A phenylalanine on a loop near the start of the chain is the landmark of this site on a bacterial cupin domain-containing protein. Nearby lie short helices and loops bearing greasy side chains and several aspartates. The binder is a 73-residue miniprotein that sets two helices against this surface.

Target sequence: MLTNPFTGQTIEFLSEDEGLLVMESSYRPGGAPAPAHLHPSQEERFTVLSGAVETVIDGEPRTLREGDELVISAGTPHVFGGHATEPGTVRWEVRPALRTREFFERLHAALEGNADPDAPGSQEAIAAFDFADYEDVFRAT

Starting binder sequence: MTPREEAEAEVERLMPRLIRLVRLIIDVAYRMRDEMRARGDPPEDVERAFRKKMTFAEIVWETKSAAVLSRLQ

Co-folded model of the target and the binder:
Amino acid sequence: MLTNPFTGQTIEFLSEDEGLLVMESSYRPGGAPAPAHLHPSQEERFTVLSGAVETVIDGEPRTLREGDELVISAGTPHVFGGHATEPGTVRWEVRPALRTREFFERLHAALEGNADPDAPGSQEAIAAFDFADYEDVFRAT
Amino acid sequence: MTPREEAEAEVERLMPRLIRLVRLIIDVAYRMRDEMRARGDPPEDVERAFRKKMTFAEIVWETKSAAVLSRLQ
């Protein structure tokens, strides 16, 4: 399970079969959303398992609550994050998976590099990661 | 503790960690630049690699500082 130490978001990788990546993610209330982004060739499906989450798709804000589903088509700019006052948990599906798991694993390794700059692996994780290398799975808009 | 006091404590805990992380990314950027120069890499490639790492630092600072400070709303 991955944890972002600054936002409190968690990601658990459940399966990756036949190009479908399945995750479970949790969000704390009141966190800032991720920057607006798109996935050039991947479709995402979110199912809210508990609580609430917030999204903005093509400029249209929407609150999703337990039982709601959302499909975000490839190439669609969006913001997805925690609700202002309620925690939320989602089932998160990505097809095709591509390097999405690697992207999150390497990004989170670099974020944990704040522990000890002299620790083995800390600076290597930071050196290895750039957003520019992952534009096939994440593109800021 | 009140909710506001809890939020303030969390910001005080997280902001130094974020600042340290951003500083470390920047230190890595400079070290990589110096190593590339020392081995004779083309100046264009050195500048591009340096700029990529500095952009990473900027993105981390902007997005994570907003996330940390949003607790005070």
């Amino acid at each position: 399970m991955l944890t972002n130490p600054f936002t409190g978001q968690t990601i658990e990788f459940l399966s990756e079969d036949e190009g479908l990546l399945v995750m479970e993610s949790s969000y704390r209330p009141g966190g800032a959303p991720a920057p607006a982004h798109l996935h050039p060739s991947q479709e995402e499906r979110f199912t809210v398992l508990s609580g609430a989450v917030e999204t903005v798709i093509d400029g249209e804000p929407r609150t999703l609550r337990e039982g709601d589903e959302l499909v975000i088509s490839a190439g669609t700019p969006h913001v997805f994050g925690g609700h202002a006052t309620e925690p939320g948990t989602v089932r998160w599906e990505v097809r095709p998976a591509l390097r999405t798991r690697e992207f999150f694993e390497r990004l989170h390794a670099a974020l944990e590099g704040n522990a000890d700059p002299d620790a083995p692996g800390s600076q290597e994780a930071i050196a290895a990661f750039d957003f520019a290398d992952y534009e096939d799975v994440f593109r800021a808009t | 503790m009140t909710p506001r006091e809890e939020a303030e404590a969390e910001v005080e805990r997280l902001m130094p960690r974020l600042i340290r992380l951003v500083r470390l990314i920047i230190d890595v950027a400079y070290r990589m630049r110096d190593e590339m120069r020392a081995r004779g890499d083309p100046p264009e490639d050195v500048e591009r690699a340096f700029r990529k790492k500095m952009t990473f630092a900027e993105i981390v600072w902007e997005t994570k500082s907003a996330a940390v400070l949003s607790r005070l709303q």

Every structure and binding outcome here comes from computation, not from experiment. Each mutant is made from the working design, the best binder so far, and compared with it. Replacements are always in the binder.

## Position 28

Problem: The mutant has alanine in place of Val28, which lies on the first helix against the target's Gln123, Ile126 and Ala127. Is predicted binding diminished?

Solution: Yes, greatly, and no reliable bound structure emerges. Alanine's lone methyl group probably cannot fill the space that valine occupies.

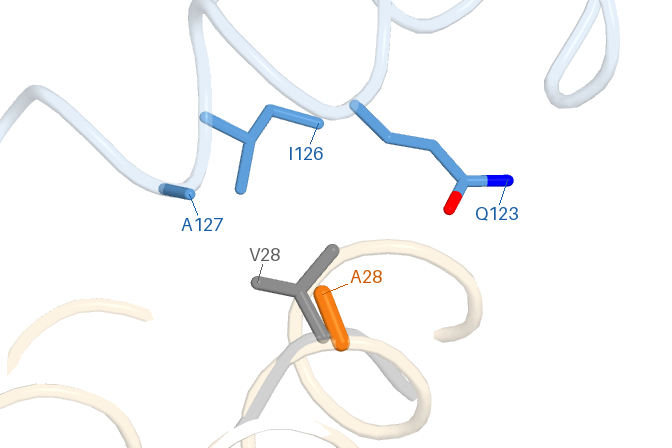
Alanine in place of Val28, overlaid on the earlier pose near target Gln123, Ile126 and Ala127, with the old side chain gray, the new one orange and target residues blue. In every panel, a dashed line is a polar contact in that particular model; the discussion ignores those that don't recur across predictions.

## Position 17

Problem: Serine goes in place of Arg17, a first-helix residue that only grazes the target's Pro5, Phe6 and Asn114. Does this compromise predicted recognition?

Solution: Yes, severely; the model cannot place the binder with confidence. Such light contacts hardly explain the loss, though arginine's long stem may shelter Phe6.

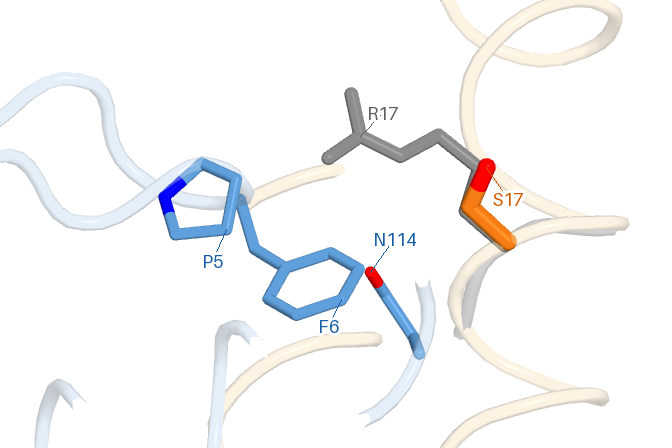
Serine in place of Arg17, overlaid on the earlier pose near target Pro5, Phe6 and Asn114.

## Position 53

Problem: Lys53, on the second helix, hydrogen-bonds to the target's backbone at Ile126, Ala127 and Phe129 and forms a salt bridge with Asp130. With isoleucine in place of Lys53, can the mutant out-bind the working design?

Solution: No, it is predicted to fall far short, with no dependable pose. Lysine's charged tip suits the backbone oxygens exposed at the end of a target helix, and isoleucine likely leaves them unsatisfied.

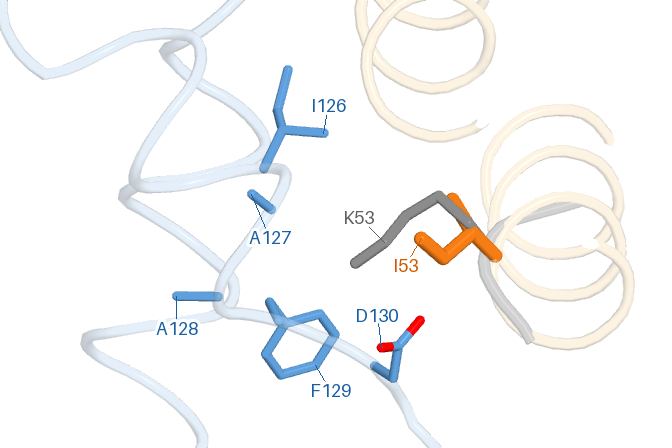
Isoleucine in place of Lys53, overlaid on the earlier pose near target Ile126, Ala127, Phe129 and Asp130.

## Position 21

Problem: This mutant has lysine in place of Leu21, which nestles among the target's Phe6, Leu111 and Asn114 from the first helix. Pick the word for its predicted binding: stronger or weaker?

Solution: Stronger. Lysine keeps those contacts and adds a hydrogen bond to the backbone of target Ala110. Its stem seems to stand in for leucine while its tip finds a polar partner. Lys21 enters the working design.

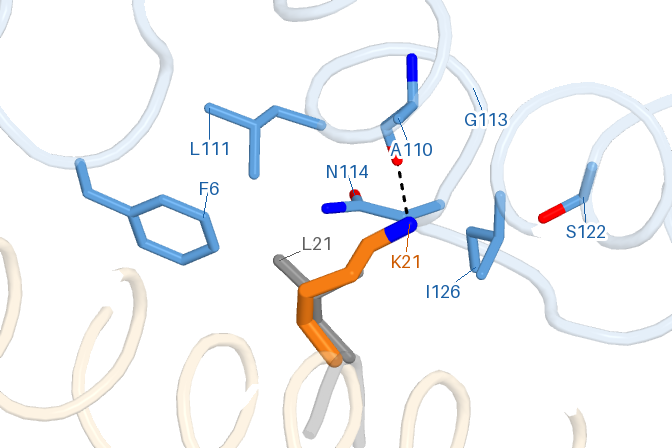
Lysine in place of Leu21, near target Phe6, Ala110, Leu111 and Asn114.

## Positions 28 and 67

Problem: Isoleucine goes in place of Val28, beside the target's Gln123, Ile126 and Ala127, and proline in place of Ala67, which brushes target Thr7 from the second helix. Is this a poorer binder?

Solution: Yes, a much poorer one by prediction. Ile28 keeps valine's partners, Pro67 skims target Ala32, and the binder's Met32 loses target Ala127. Extra bulk at 28 or a proline-distorted helix could be responsible.

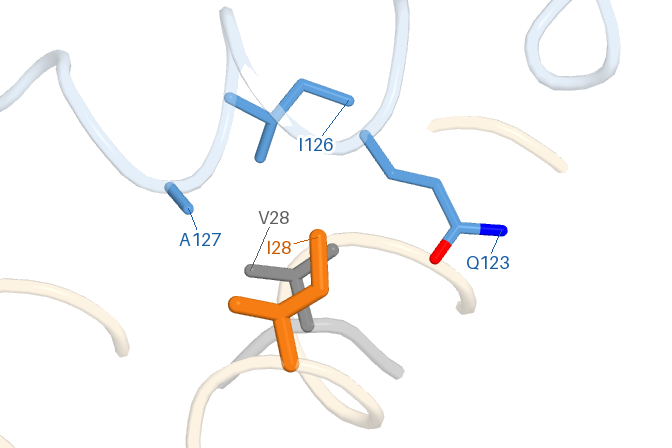
Isoleucine in place of Val28, near target Gln123, Ile126 and Ala127.

## Positions 21 and 46

Problem: Leucine returns in place of Lys21, which bonds to the target's Ala110, along with threonine in place of Val46, a second-helix residue with no lasting target contact. Is the mutant going to bind worse?

Solution: No, about equally in the model. Leu21 lacks the hydrogen bond but still meets target Phe6, Leu111 and Asn114, while Thr46 has no steady partner. The bond may matter less than it first appears. The working design keeps Lys21.

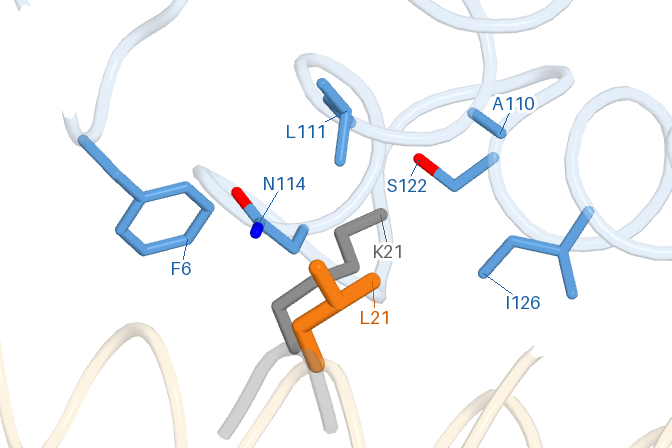
Leucine in place of Lys21, near target Phe6, Ala110, Leu111 and Asn114.

## Positions 21 and 31

Problem: Leucine in place of Lys21 now comes with isoleucine in place of Arg31, a first-helix residue that hydrogen-bonds to the target's Gln123. Is predicted binding diminished?

Solution: Yes, sharply, and no trustworthy complex forms. Since the previous mutant tolerates Leu21, suspicion falls on Ile31, which cannot hydrogen-bond through its side chain, though it is not tested alone.

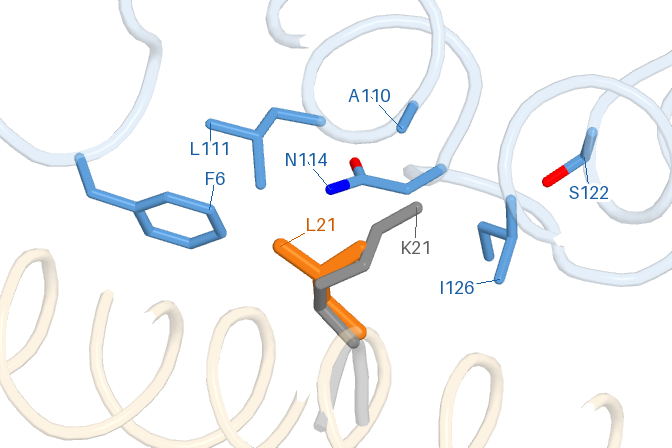
Leucine in place of Lys21, overlaid on the earlier pose near target Phe6, Ala110, Leu111 and Asn114.

## Positions 55 and 64

Problem: On the second helix, glutamate goes in place of Thr55, which has no steady partner, and asparagine in place of Lys64, which rests on the target's Phe6 and Thr7. Is recognition compromised?

Solution: No, predicted recognition improves. Asn64 stays against Phe6 and hydrogen-bonds to target Asn4, while Glu55 makes no lasting contact. The binder's Leu14 and Arg17 settle onto Phe6 and its Arg20 pairs with target Asp118, although its Lys52 loses a salt bridge to Asp133. A short amide plausibly fits this loop better, but the two replacements are not separated. Both are carried forward.

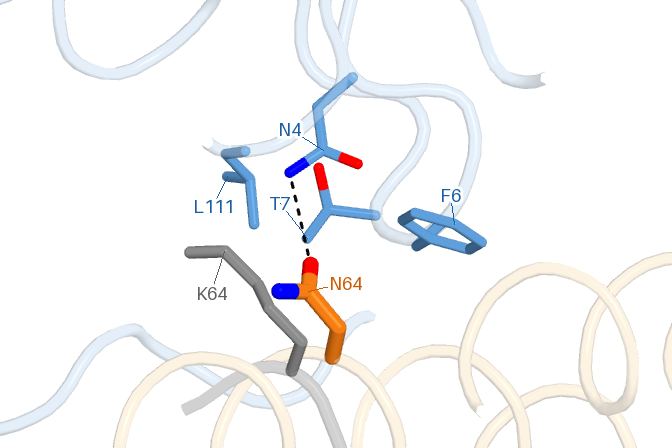
Asparagine in place of Lys64, near target Asn4, Phe6 and Thr7.

## Positions 25 and 52

Problem: Valine goes in place of Ile25, which leans on the target's Ile126, and isoleucine in place of Lys52, now only just reaching target Asp130. Can this mutant out-bind the working design?

Solution: No, the prediction is a tie. Val25 still meets Ile126 and Ile52 lies against Asp130, while the binder's Arg20 loses its salt bridge. A slightly smaller greasy residue seems adequate at 25. Neither replacement is kept.

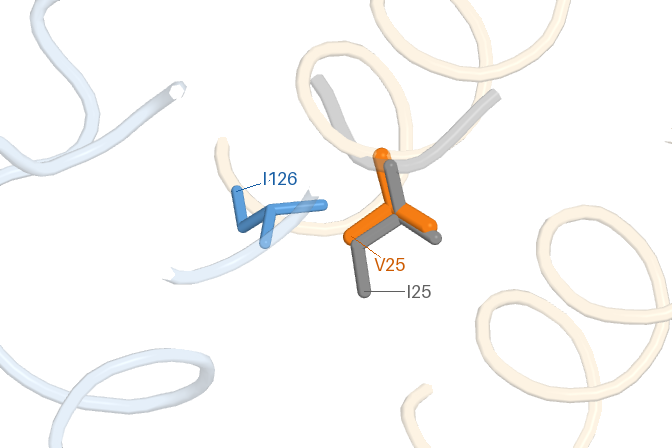
Valine in place of Ile25, near target Ile126.

## Positions 18 and 68

Problem: The mutant has glycine in place of Leu18 and tyrosine in place of Val68. The old residues, one from each helix, both press on the target's Phe6. Stronger or weaker?

Solution: Far weaker, by prediction. Neither new residue holds a target contact, and the binder's Leu14 and Asn64 lose Phe6 and Asn4 respectively. Glycine offers no side chain and tyrosine may be too large, so either could spoil the cradle around the ring.

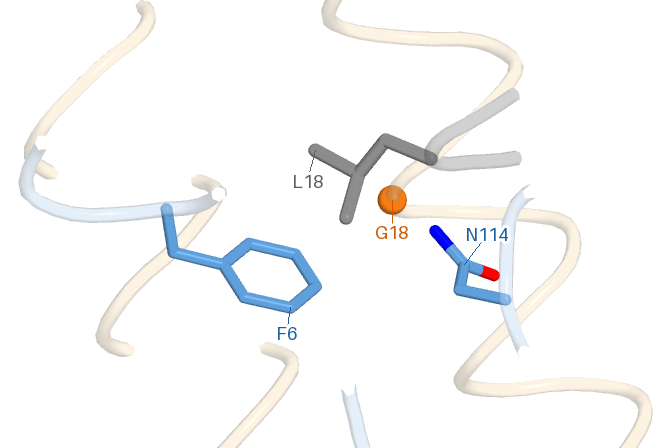
Glycine in place of Leu18, near target Phe6 and Asn114.

## Position 20

Problem: Tryptophan goes in place of Arg20, which reaches from the first helix to lie on the target's Pro117 and pair with Asp118. Is this a poorer binder?

Solution: Yes, far poorer in the model, with no credible pose. The salt bridge vanishes in an earlier mutant that ties, so lost charge pairing is probably not the whole story. A rigid, bulky ring may not fit this loop.

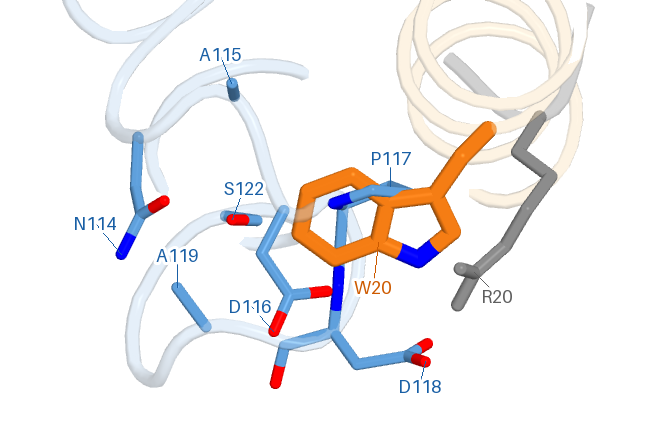
Tryptophan in place of Arg20, overlaid on the earlier pose near target Pro117 and Asp118.

## Positions 21 and 60

Problem: Leucine goes in place of Lys21, which now touches the target's Leu111 and Pro117 without its hydrogen bond, and leucine in place of Val60, which meets Leu111 from the second helix. Is the mutant going to bind worse?

Solution: No, it is predicted to bind better. Leu21 regains target Phe6 and Asn114, both leucines contact Leu111, and the binder's Lys52 recovers its salt bridge to Asp133. Together the leucines may fill this greasy patch more fully, though neither can claim sole credit. Both join the working design.

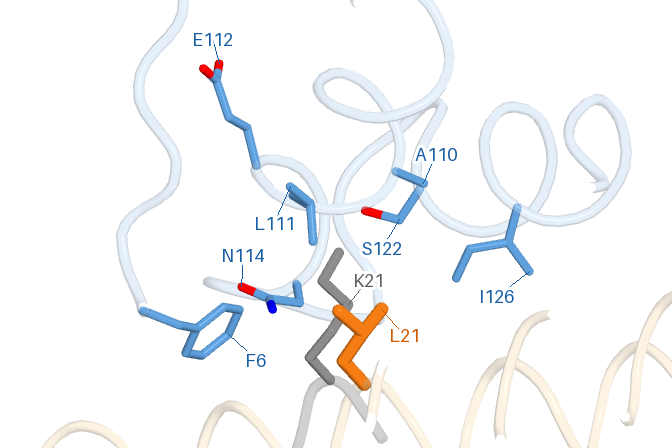
Leucine in place of Lys21, near target Phe6, Leu111 and Asn114.

## Position 41

Problem: Valine goes in place of Asp41, in the loop joining the binder's helices and clear of the target. Is predicted binding diminished?

Solution: No, it is essentially undiminished. Valine is also out of reach, which likely explains the indifference. Asp41 stays.

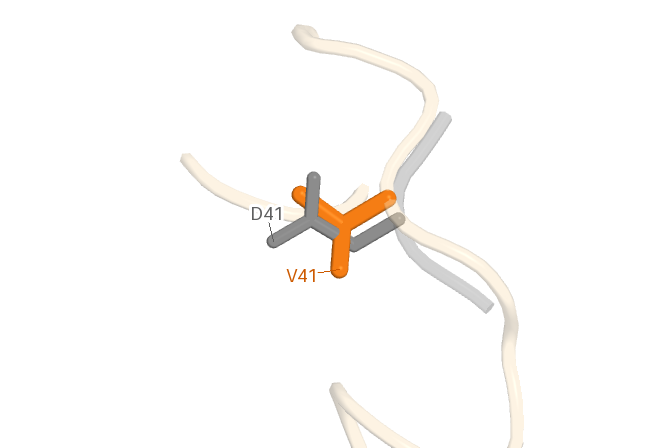
Valine in place of Asp41, with no target residue close enough to draw.

## Position 66

Problem: The mutant has proline in place of Ala66, which lightly touches the target's Ala32 from late in the second helix. Does this compromise recognition?

Solution: No, predicted recognition is about the same. Proline touches Ala32 just as lightly, and the binder's Ile59 picks up target Ala140. Proline usually strains a helix but seems tolerated here. It is not adopted.

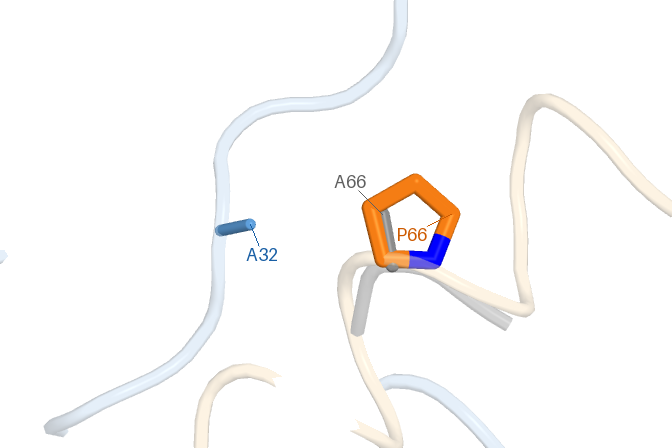
Proline in place of Ala66, near target Ala32.

## Positions 34 and 66

Problem: Proline in place of Ala66, beside target Ala32, is paired with glutamate in place of Asp34, a first-helix residue off the interface. Can this mutant out-bind the working design?

Solution: No, it ties in the model. Glu34 keeps the charge and finds no partner, and Pro66 again skims Ala32, so little changes for the target. Neither is kept.

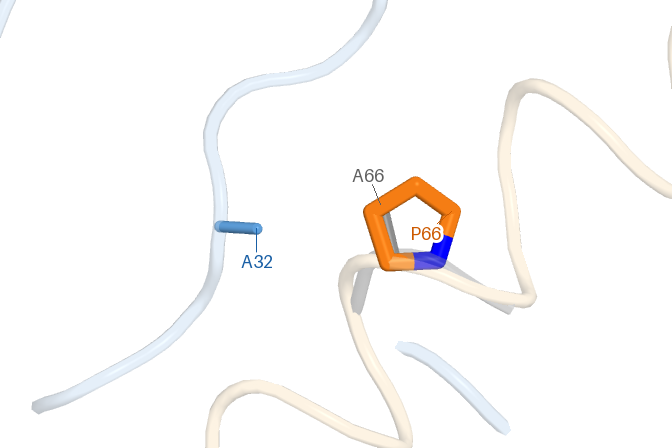
Proline in place of Ala66, near target Ala32.

## Positions 41 and 66

Problem: Valine in place of Asp41, away from the target, is combined with proline in place of Ala66, at the interface's edge. Stronger or weaker?

Solution: Neither; predicted binding is about equal. Contacts at both positions are as before, and two neutral replacements stay neutral together. The working design stands.

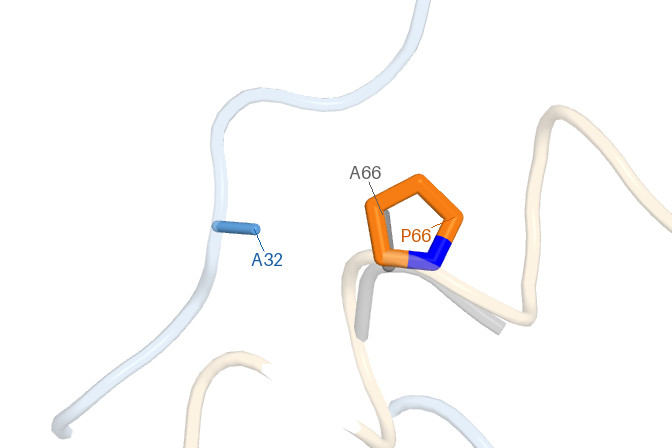
Proline in place of Ala66, near target Ala32.

## Positions 32 and 36

Problem: On the first helix, glutamine goes in place of Met32, which rests on the target's Ala127, and arginine in place of Met36, which has no steady partner. Is this a poorer binder?

Solution: No, it is predicted to be equivalent. Gln32 only brushes Ala127, the binder's Lys53 stops packing there, and Arg36 stays free. This rim contact appears dispensable. Neither replacement is retained.

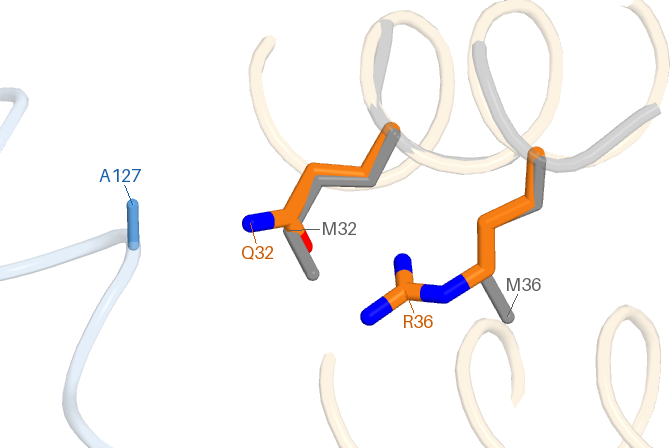
Glutamine in place of Met32 and arginine in place of Met36, near target Ala127.

## What the target wants

The best design has glutamate in place of Thr55, leucine in place of Val60 and asparagine in place of Lys64, with Leu21 restored. Its modelled interface is confident, and its predicted binding is far better than the starting binder's.

Final binder sequence: MTPREEAEAEVERLMPRLIRLVRLIIDVAYRMRDEMRARGDPPEDVERAFRKKMEFAEILWETNSAAVLSRLQ

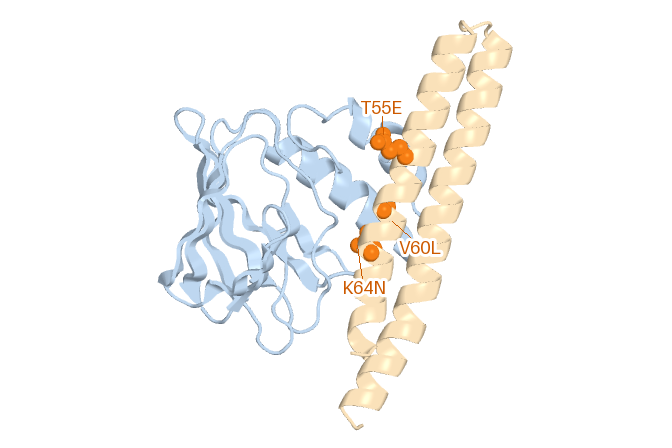
The final complex, with the target pale blue, the binder pale orange and the side chains that differ from the start as orange spheres.

The predictions favor enclosing the target's Phe6 with the binder's Leu18, Leu21, Val68 and the stem of Arg17, with Asn64 bonding to target Asn4 alongside. Position 21 accepts leucine or lysine, but the best design pairs Leu21 with Leu60 against target Leu111. Around the target's Ile126 and Ala127, they favor medium greasy side chains at binder positions 24, 25 and 28, with valine preferred to alanine at 28. The binder's Phe56, never varied, covers target Phe129 and Phe131.

Among polar residues, they favor Lys53 against the target's backbone and Asp130, Arg20 beside target Pro117 and, less certainly, Arg31 for target Gln123. They disfavor shrinking residue 17 or 28, a bulky ring at 20, a greasy residue at 53, and the pairings of Gly18 with Tyr68 and Ile28 with Pro67. Binder positions 32, 34, 36, 41, 46 and 66 accept the replacements tried, with no clear predicted gain.